# Nanobody substitutions against ribonuclease VapC

The target is ribonuclease VapC from Pseudomonadota: MILLDTSVWIDHFRQKDAQVAAILQSGLALTHPFVIGELACGSLKSRTSILGLLGTLPQARAAREHEALFFIDRHKLMGQGIGYIDAHLLAATALTEGAKLWTRDKRLGALAQRLELAYLKAAH

The starting binder is a 119-residue nanobody: QVQLQESGGGLVQAGGSLRLSCAASGSTFSSRNTGWYRQAPGKEREFVAAINRLGFTRYRDSVKGRFTISRDNAKNTVYLQMNSLKPEDTAVYYCAAFVSTGSYGARYWGQGTQVTVSS

Predicted complex (target, then binder):
Amino acid sequence: MILLDTSVWIDHFRQKDAQVAAILQSGLALTHPFVIGELACGSLKSRTSILGLLGTLPQARAAREHEALFFIDRHKLMGQGIGYIDAHLLAATALTEGAKLWTRDKRLGALAQRLELAYLKAAH
Amino acid sequence: QVQLQESGGGLVQAGGSLRLSCAASGSTFSSRNTGWYRQAPGKEREFVAAINRLGFTRYRDSVKGRFTISRDNAKNTVYLQMNSLKPEDTAVYYCAAFVSTGSYGARYWGQGTQVTVSS
């Protein structure tokens, strides 16, 4: 299962991404309440349709506030150039069996890779 | 805990129709999403269709326009109407439900129902 972060969704809605489409067709896509919330705060074309379709996806296990704070402390995520929502996505990926995080953010991607939580696309 | 039971599979000729049912029992489904997946022999399980509690639907491209997902909240049942069936639709069809309990969700699977489309 692959948790797609906000940056991946934005790029896909702007210009269809073949890898995102394949993940959706295979039934491997996960969403997260904070990813949906971030998209909802943006200027979406076809807003009702997009939020409705995201609502048909399975969700990763969302960390409780205390679980997210514990995760930040345990993995030393403070001062790494990521926000609280990013830390929640890492925690949710770790809490969800067999999940990996896909992000276009370089800092979040590097942390996900260090934690062995990064979705690694097939090499050429 | 959620229990899922598929029914309505069988043998049908190409161009024919079937309606699959997924009956759910168990806990409250305040954030329930229900989907259909299928698996042909020697292939990986793939997405077919999904419906959320607000009635939004999503389909695999190859079935869009031929298959319709719907639900009956009074019966806790989700349906997949399959029209214009093709031999490539032959698979075991699985119902899946995603139920939020507390701070996390879980995926539950049914046992599957065989759909066979003869040419």

The site spans two helical patches of the target, around Gln25 and from Thr48 to Thr56, and the loop after Thr56. The nanobody's framework meets the first patch, its binding loops CDR1 and CDR2 meet the second, and CDR3 lies along the target loop. Numbering is sequential along each chain and follows no antibody scheme.

All structures and outcomes here are computed, and none has been measured in an experiment. Every substitution is made in the current lead, the best binder so far.

## 1. p.Ala50Thr

Ala50 in CDR2 just grazes target Thr56. How is predicted binding affected by p.Ala50Thr?

Negatively, so the starting design stays. The variant has no reliable bound arrangement. Threonine's branched side chain may need more room than this spot offers.

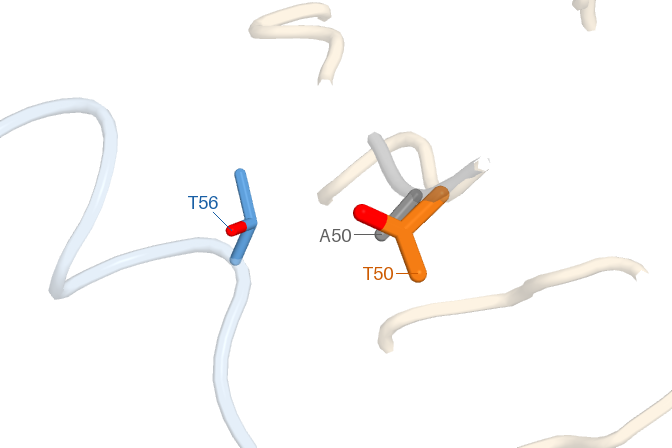
p.Ala50Thr beside target Thr56, with the old side chain gray, the new one orange and the target blue. Each close-up shows one of several predicted models, with close polar atoms joined by dashes; a bond that most other predictions lack is treated as absent in the text.

## 2. p.Phe56Asn

Phe56 in CDR2 rests against target Thr48 and Gly52. Where does the p.Phe56Asn variant land relative to the current lead?

About on par in predicted binding, and it is not adopted. Asn56 retains only the contact with target Gly52, while binder Arg58 gains packing against target Thr56. The aromatic ring appears dispensable.

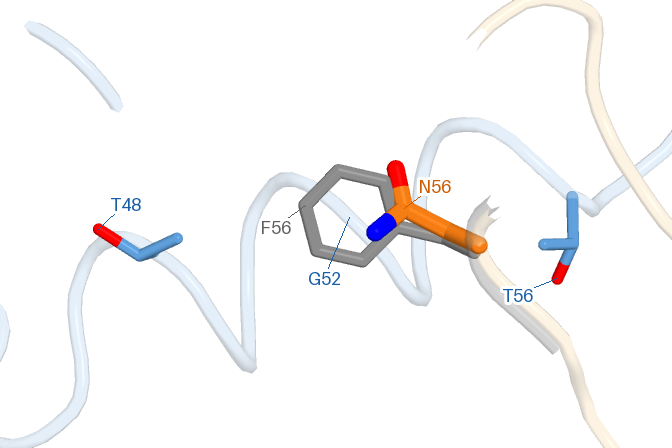
p.Phe56Asn with target Thr48, Gly52 and Thr56.

## 3. p.Arg58Gly

Arg58 in CDR2 lies against target Leu53 and hydrogen-bonds to target Thr56. Would p.Arg58Gly tighten or loosen the modelled grip?

Loosen it, so arginine stays. No dependable placement emerges, probably because glycine supplies neither arginine's long packing surface nor its hydrogen-bonding tip.

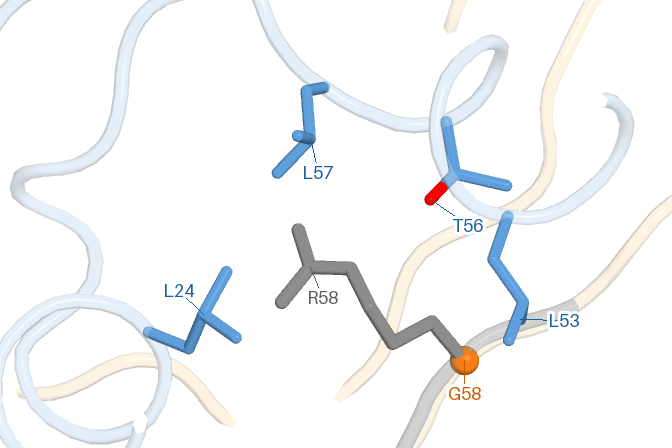
p.Arg58Gly laid onto the earlier pose, with target Leu24, Leu53, Thr56 and Leu57.

## 4. p.Asn33Ala

Asn33 in CDR1 hydrogen-bonds to the backbone of target Gly55. Is p.Asn33Ala likely to strengthen binding?

Yes, the predicted gain is large, and this variant becomes the current lead. Ala33 only brushes target Gly55 and Thr56. However, binder Arg32 now packs against target Gln59, and binder Phe98 against target Thr56 and Leu57, while binder Tyr104 leaves target Arg61. The smaller side chain may let its neighbors settle closer, which would outweigh one lost hydrogen bond.

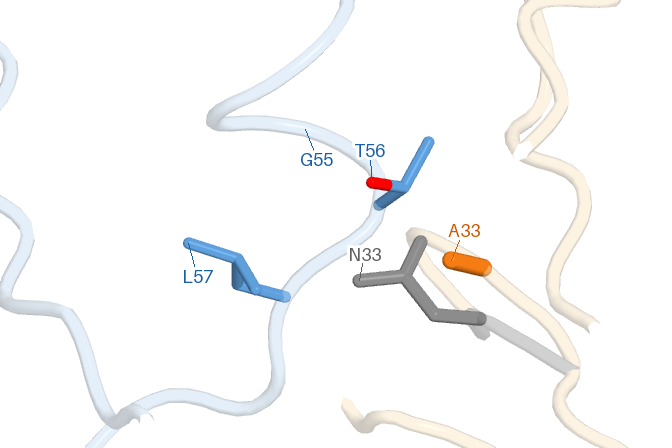
p.Asn33Ala with target Gly55, Thr56 and Leu57.

## 5. p.Arg32Gly

Arg32 in CDR1 hydrogen-bonds to the backbone of target Leu57 and leans on target Gln59. Can the p.Arg32Gly variant out-bind the current lead?

No, it is predicted to fall far short, with no trustworthy docking position. Glycine removes the reach toward the target loop and may also make CDR1 floppier.

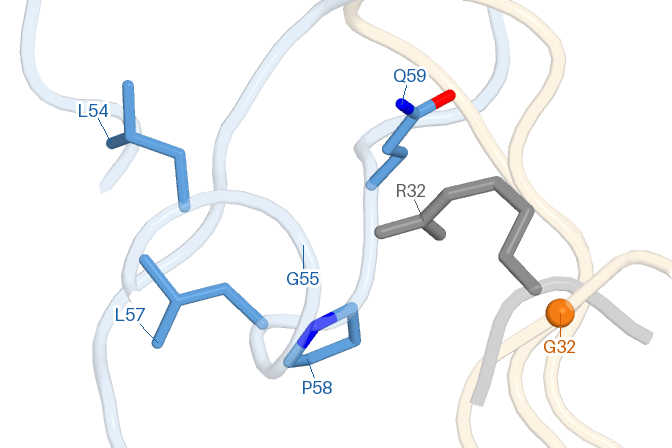
p.Arg32Gly laid onto the earlier pose, with target residues including Leu57 and Gln59.

## 6. p.Phe56Tyr and p.Arg58Pro

Binder Phe56 covers target Thr48 and Gly52. Binder Arg58 now hydrogen-bonds to the backbones of target Leu24 and Thr56, and to the latter's side chain. Plainly, do p.Phe56Tyr and p.Arg58Pro help or harm predicted binding?

They harm it greatly, leaving the complex uncertain. Proline cannot donate hydrogen bonds and may distort the backbone. That makes it the likelier culprit, although tyrosine's effect is not isolated.

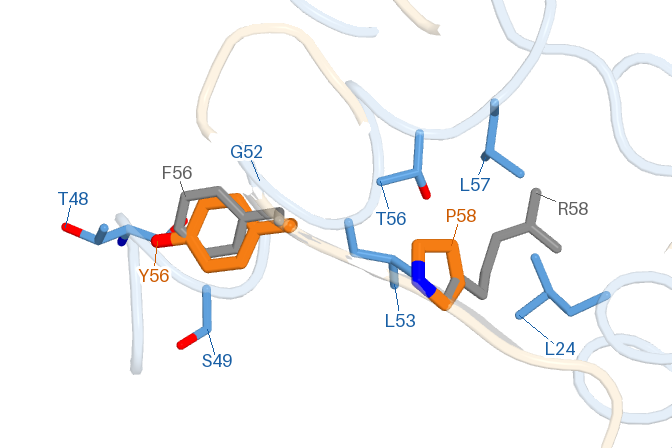
p.Phe56Tyr and p.Arg58Pro laid onto the earlier pose, near target Leu24, Thr48, Gly52 and Thr56.

## 7. p.Ser103Gly

Ser103 in CDR3 makes glancing contact with target Arg61. How is predicted binding affected by p.Ser103Gly?

It isn't, really, and serine is retained. Gly103 touches the same residue just as lightly, suggesting that the hydroxyl contributes little.

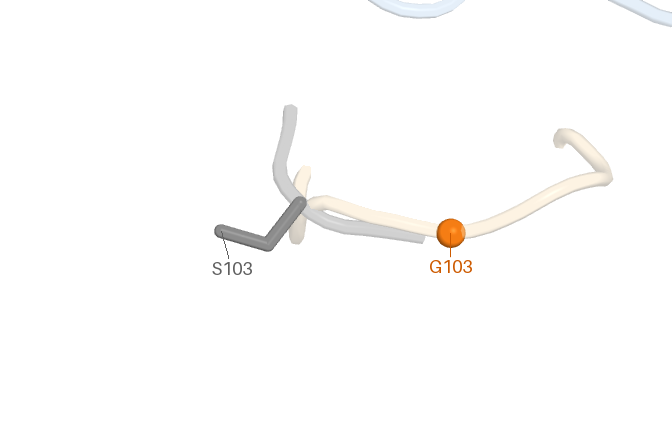
p.Ser103Gly with the old binder laid onto the new pose, and no target residue close enough to draw.

## 8. p.Arg58Phe and p.Tyr59His

Binder Arg58 hydrogen-bonds to target Leu24 and Thr56, while its neighbor Tyr59 skims target Gln25. Where does a variant with p.Arg58Phe and p.Tyr59His land relative to the current lead?

Far below it in predicted binding, and it cannot be placed reliably. Phenylalanine offers bulk without hydrogen-bond donors, which could explain the loss, but histidine may contribute too.

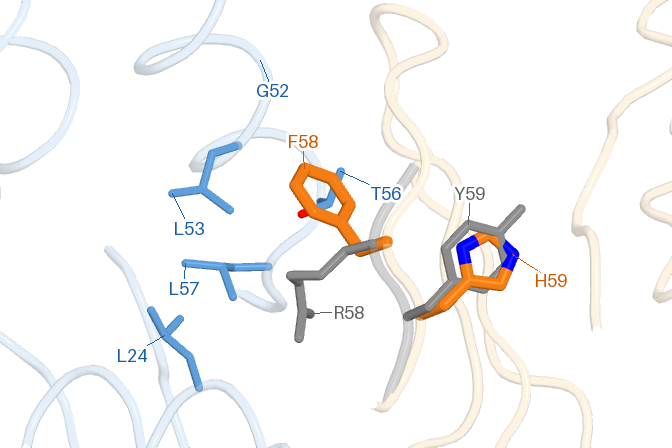
p.Arg58Phe and p.Tyr59His laid onto the earlier pose, near target Leu24, Leu53 and Thr56.

## 9. p.Asn52Val and p.Phe98Tyr

Asn52 in CDR2 hydrogen-bonds to the backbone of target Gly52 and contacts target Gly55 and Thr56. Phe98 in CDR3 sits on target Thr56, Leu57 and Pro58. Would p.Asn52Val with p.Phe98Tyr tighten or loosen the modelled grip?

Loosen it severely, and no convincing complex forms. Valine puts a nonpolar branch beside the target helix, and tyrosine adds a hydroxyl to a packed ring. Either could be responsible.

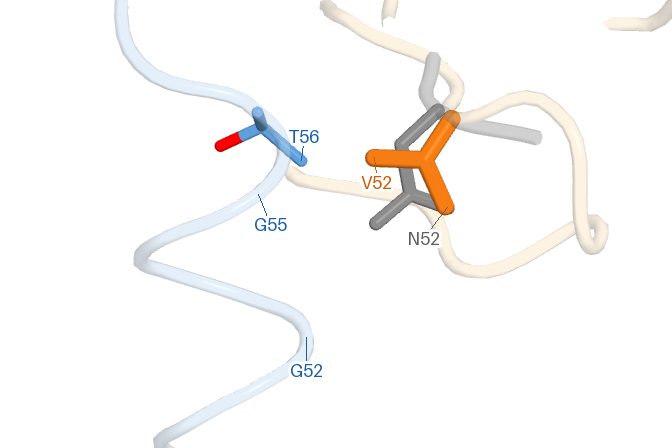
p.Asn52Val with target Gly52, Gly55 and Thr56.

## 10. p.Arg58Ile and p.Phe98Thr

Binder Arg58 and Phe98 both engage target Thr56, by hydrogen bonding and packing respectively. Is p.Arg58Ile with p.Phe98Thr likely to strengthen binding?

No, the pair is predicted to weaken it greatly, and the binder finds no settled position. Two shorter, branched side chains probably cannot replace the donors and the ring, though their shares of the loss are unknown.

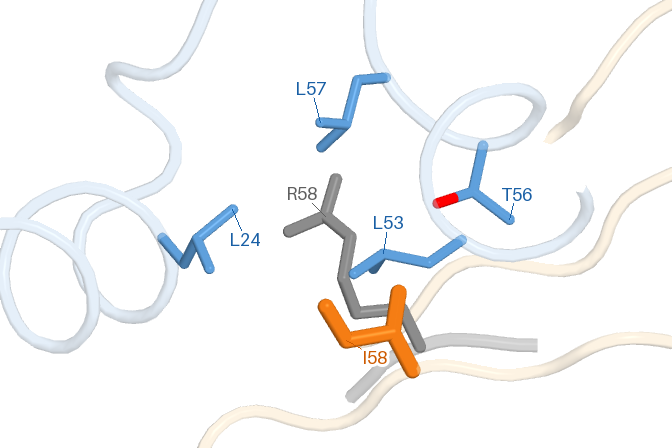
p.Arg58Ile with target Leu24, Leu53, Thr56 and Leu57.

## 11. p.Arg32Val

Binder Arg32 reaches target Gln59 and the backbone of target Leu57. Can the p.Arg32Val variant out-bind the current lead?

No, its predicted binding falls far short, and its placement is unclear. Since valine fares as poorly as glycine, flexibility alone is an unlikely explanation. Arginine's length or polar tip probably matters.

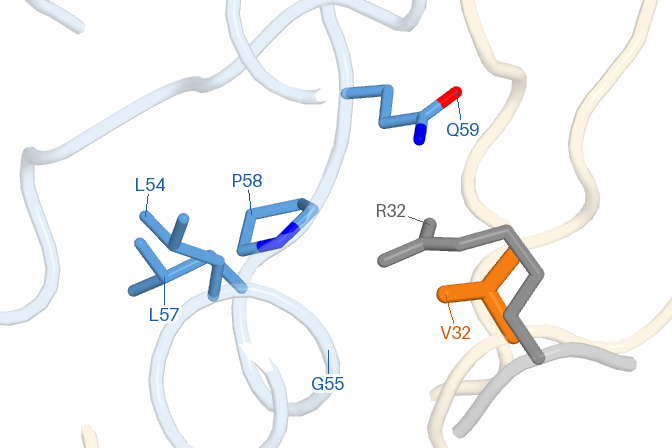
p.Arg32Val laid onto the earlier pose, near target Leu57, Pro58 and Gln59.

## 12. p.Ala50Leu and p.Arg58Ser

Binder Ala50 lightly touches target Thr56, and binder Arg58 hydrogen-bonds to target Leu24 and Thr56. Do p.Ala50Leu and p.Arg58Ser help or harm predicted binding?

They harm it badly, with no credible bound arrangement. Crowding by leucine and lost reach with serine would both fit the earlier single substitutions, but this pair cannot separate them.

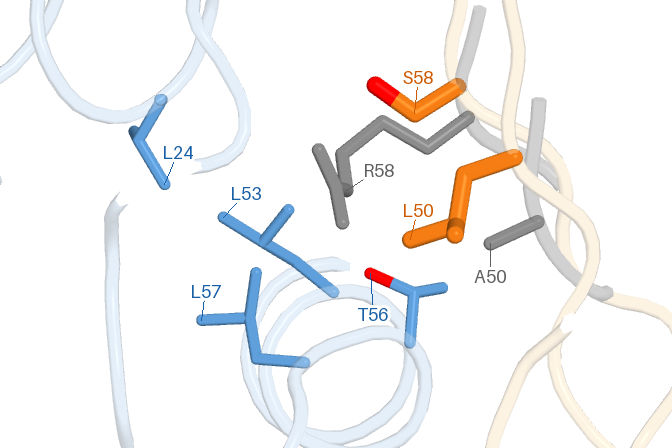
p.Ala50Leu and p.Arg58Ser with target Leu24, Leu53, Thr56 and Leu57.

## 13. p.Phe98Trp

Binder Phe98 spans target Thr56, Leu57 and Pro58. How is predicted binding affected by p.Phe98Trp?

Very negatively. The binder shifts, with Trp98 resting on target Pro58 and Gln59, and binder Tyr104 meeting target Arg64. Binder Arg58 loses its bond to the backbone of target Thr56, and binder Arg107 leaves target Met1. The larger ring seems unable to fit where phenylalanine sits.

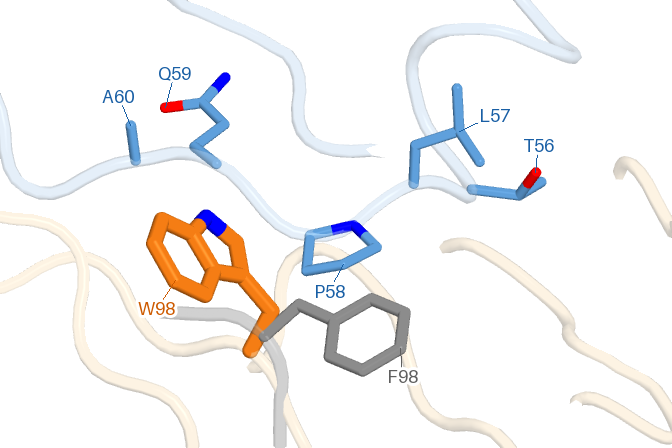
p.Phe98Trp with target Thr56 through Ala60.

## 14. p.Asn52Ser and p.Tyr59Phe

Binder Asn52 hydrogen-bonds to the backbone of target Gly52 and lies against target Gly55 and Thr56. Binder Tyr59 grazes target Gln25. Where does a variant with p.Asn52Ser and p.Tyr59Phe land relative to the current lead?

Above it in predicted binding, and both substitutions are carried forward. Ser52 packs only against target Gly55, and Phe59 still grazes target Gln25. These contacts do not explain the gain, and neither substitution can be credited alone.

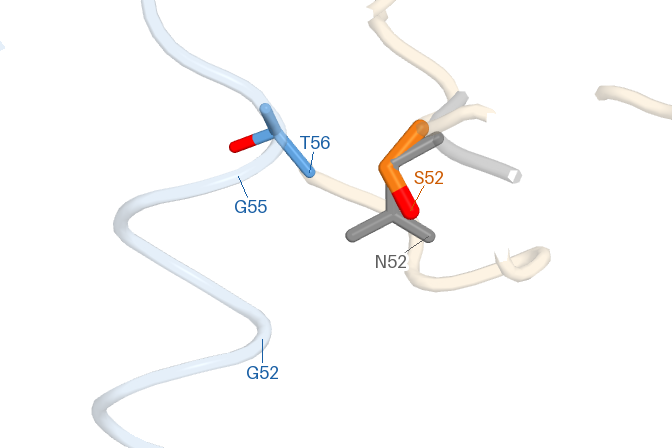
p.Asn52Ser with target Gly52, Gly55 and Thr56.

## 15. p.Gly105Phe

Gly105 in CDR3 skims target Gln59, Ala60 and Arg61. Would p.Gly105Phe tighten or loosen the modelled grip?

Loosen it greatly. Phe105 packs against target Gln59 and Arg61, but binder Arg58 loses its bond to the backbone of target Thr56, and binder Phe98 comes off target Thr56 and Leu57. The added bulk may prop the central interface open.

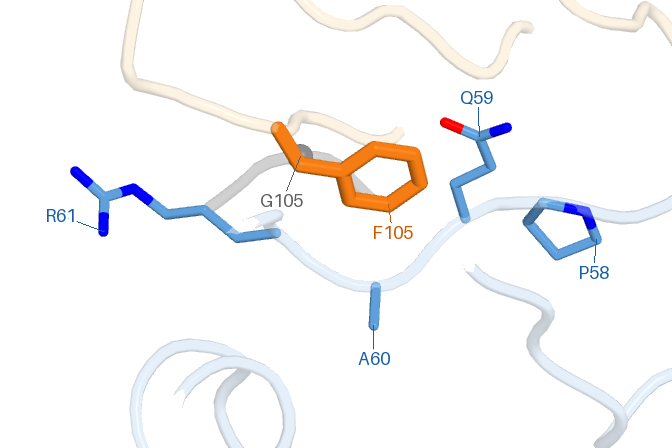
p.Gly105Phe with target Pro58 through Arg61.

## 16. p.Arg32Ser and p.Gly105Tyr

In the current lead, Arg32 rests on target Gln59, and Gly105 brushes target Gln59 through Arg61. Is p.Arg32Ser with p.Gly105Tyr likely to strengthen binding?

No, a large loss is predicted. Ser32 makes no lasting contact, while Tyr105 packs against target Pro58 and Gln59 and hydrogen-bonds to the latter's backbone. Binder Ser52 and Arg58 gain packing against target Thr56 and Leu57 respectively. Yet Arg58 loses both bonds to the target backbone, and binder Phe98 leaves target Thr56. The new contacts apparently cannot compensate, and either substitution may be to blame.

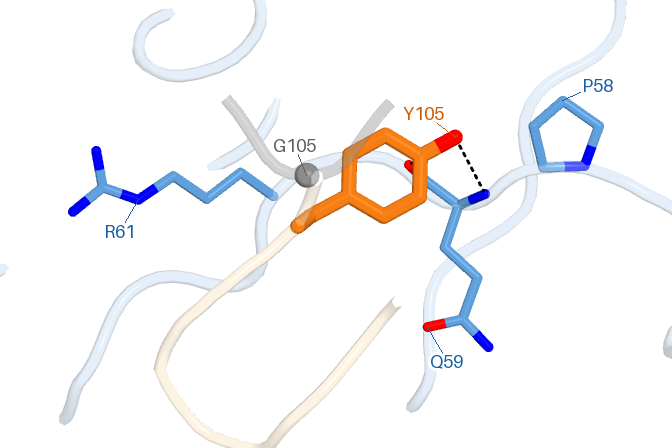
p.Gly105Tyr with target Pro58, Gln59 and Arg61.

## 17. p.Gly105Val and p.Ala106Thr

Binder Gly105 lightly touches target Gln59 through Arg61, and binder Ala106 just reaches target Gln59. Can a variant with p.Gly105Val and p.Ala106Thr out-bind the current lead?

No, it is predicted to fall far short. Val105 packs against target Arg61 and Thr96 and forms a backbone-to-backbone hydrogen bond with target Leu95, while Thr106 has no consistent partner. Binder Tyr37 gains target Gly27, and binder Ser52 gains target Thr56. Binder Phe98 trades target Thr56 and Leu57 for target Leu30, and binder Arg58 loses the backbone of target Thr56. Together, the substitutions seem to pull the binder off its central contacts.

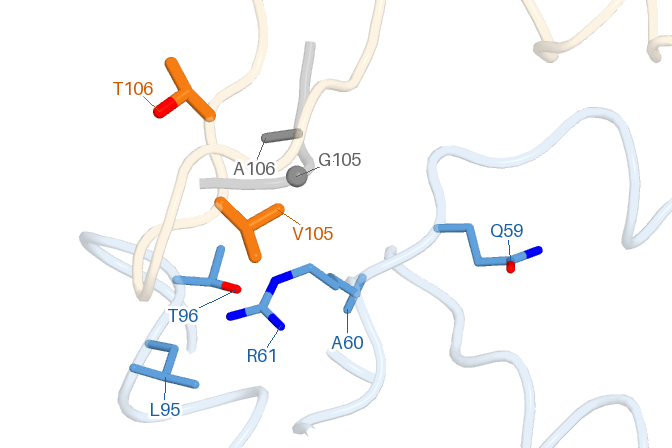
p.Gly105Val and p.Ala106Thr with target Gln59 through Arg61, Leu95 and Thr96.

## 18. p.Ala33Ser and p.Phe98Leu

Binder Ala33 now packs against target Thr56, and binder Phe98 against target Thr56 through Pro58. Do p.Ala33Ser and p.Phe98Leu help or harm predicted binding?

They harm it severely. Ser33 merely grazes target Gly55, Leu98 keeps only target Pro58, and binder Arg107 loses target Met1. Lost nonpolar cover over target Thr56 is a plausible cause, to which both substitutions could contribute.

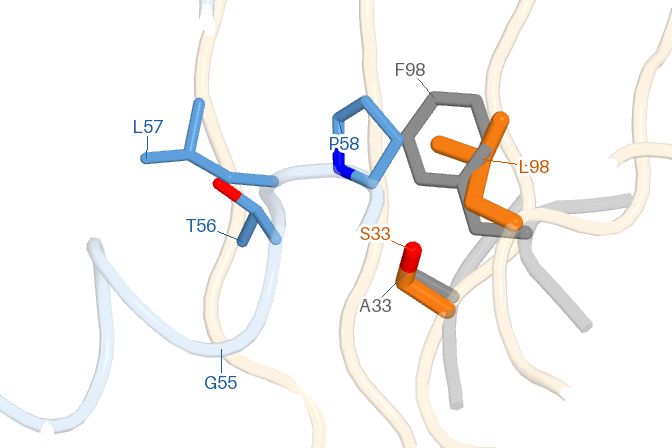
p.Ala33Ser and p.Phe98Leu with target Gly55 through Pro58.

## The best design and what the target favors

The best design comes from trial 14 and carries p.Asn33Ala, p.Asn52Ser and p.Tyr59Phe. It is predicted to bind far better than the start, and its interface is modelled with confidence.

Its sequence is: QVQLQESGGGLVQAGGSLRLSCAASGSTFSSRATGWYRQAPGKEREFVAAISRLGFTRFRDSVKGRFTISRDNAKNTVYLQMNSLKPEDTAVYYCAAFVSTGSYGARYWGQGTQVTVSS

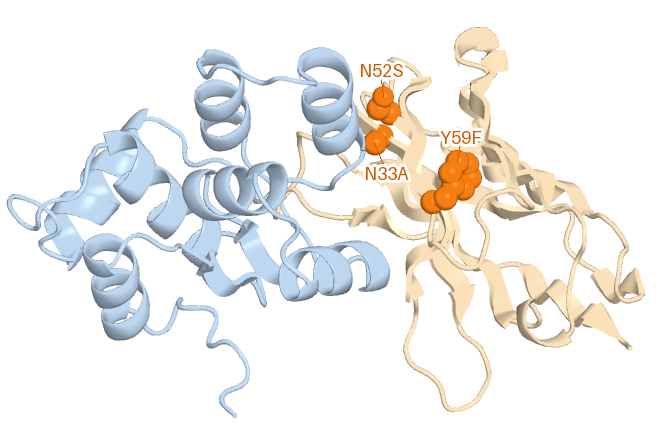
The final complex, with the target pale blue, the binder pale orange and the side chains that differ from the start as orange spheres.

The predictions favor a binder centered on target Thr56 and the loop after it. Three binder side chains appear to carry the interface: Arg58 donates hydrogen bonds to target Leu24 and Thr56, Phe98 lays a ring across target Thr56 through Pro58, and Arg32 reaches target Gln59. Framework Arg60 and Asp61 add hydrogen bonds to target Gln25, though no trial tests them.

Around these, the predictions favor small binder residues: alanine at 33 and 50, and glycine at 105. Ser52 and Phe59 are supported only as a pair, while position 56 tolerates asparagine and 103 tolerates glycine. They argue against replacing Arg32 or Arg58, enlarging the ring at 98, or adding bulk at 50 or 105. New contacts at the edge appear not to pay when they cost those around target Thr56.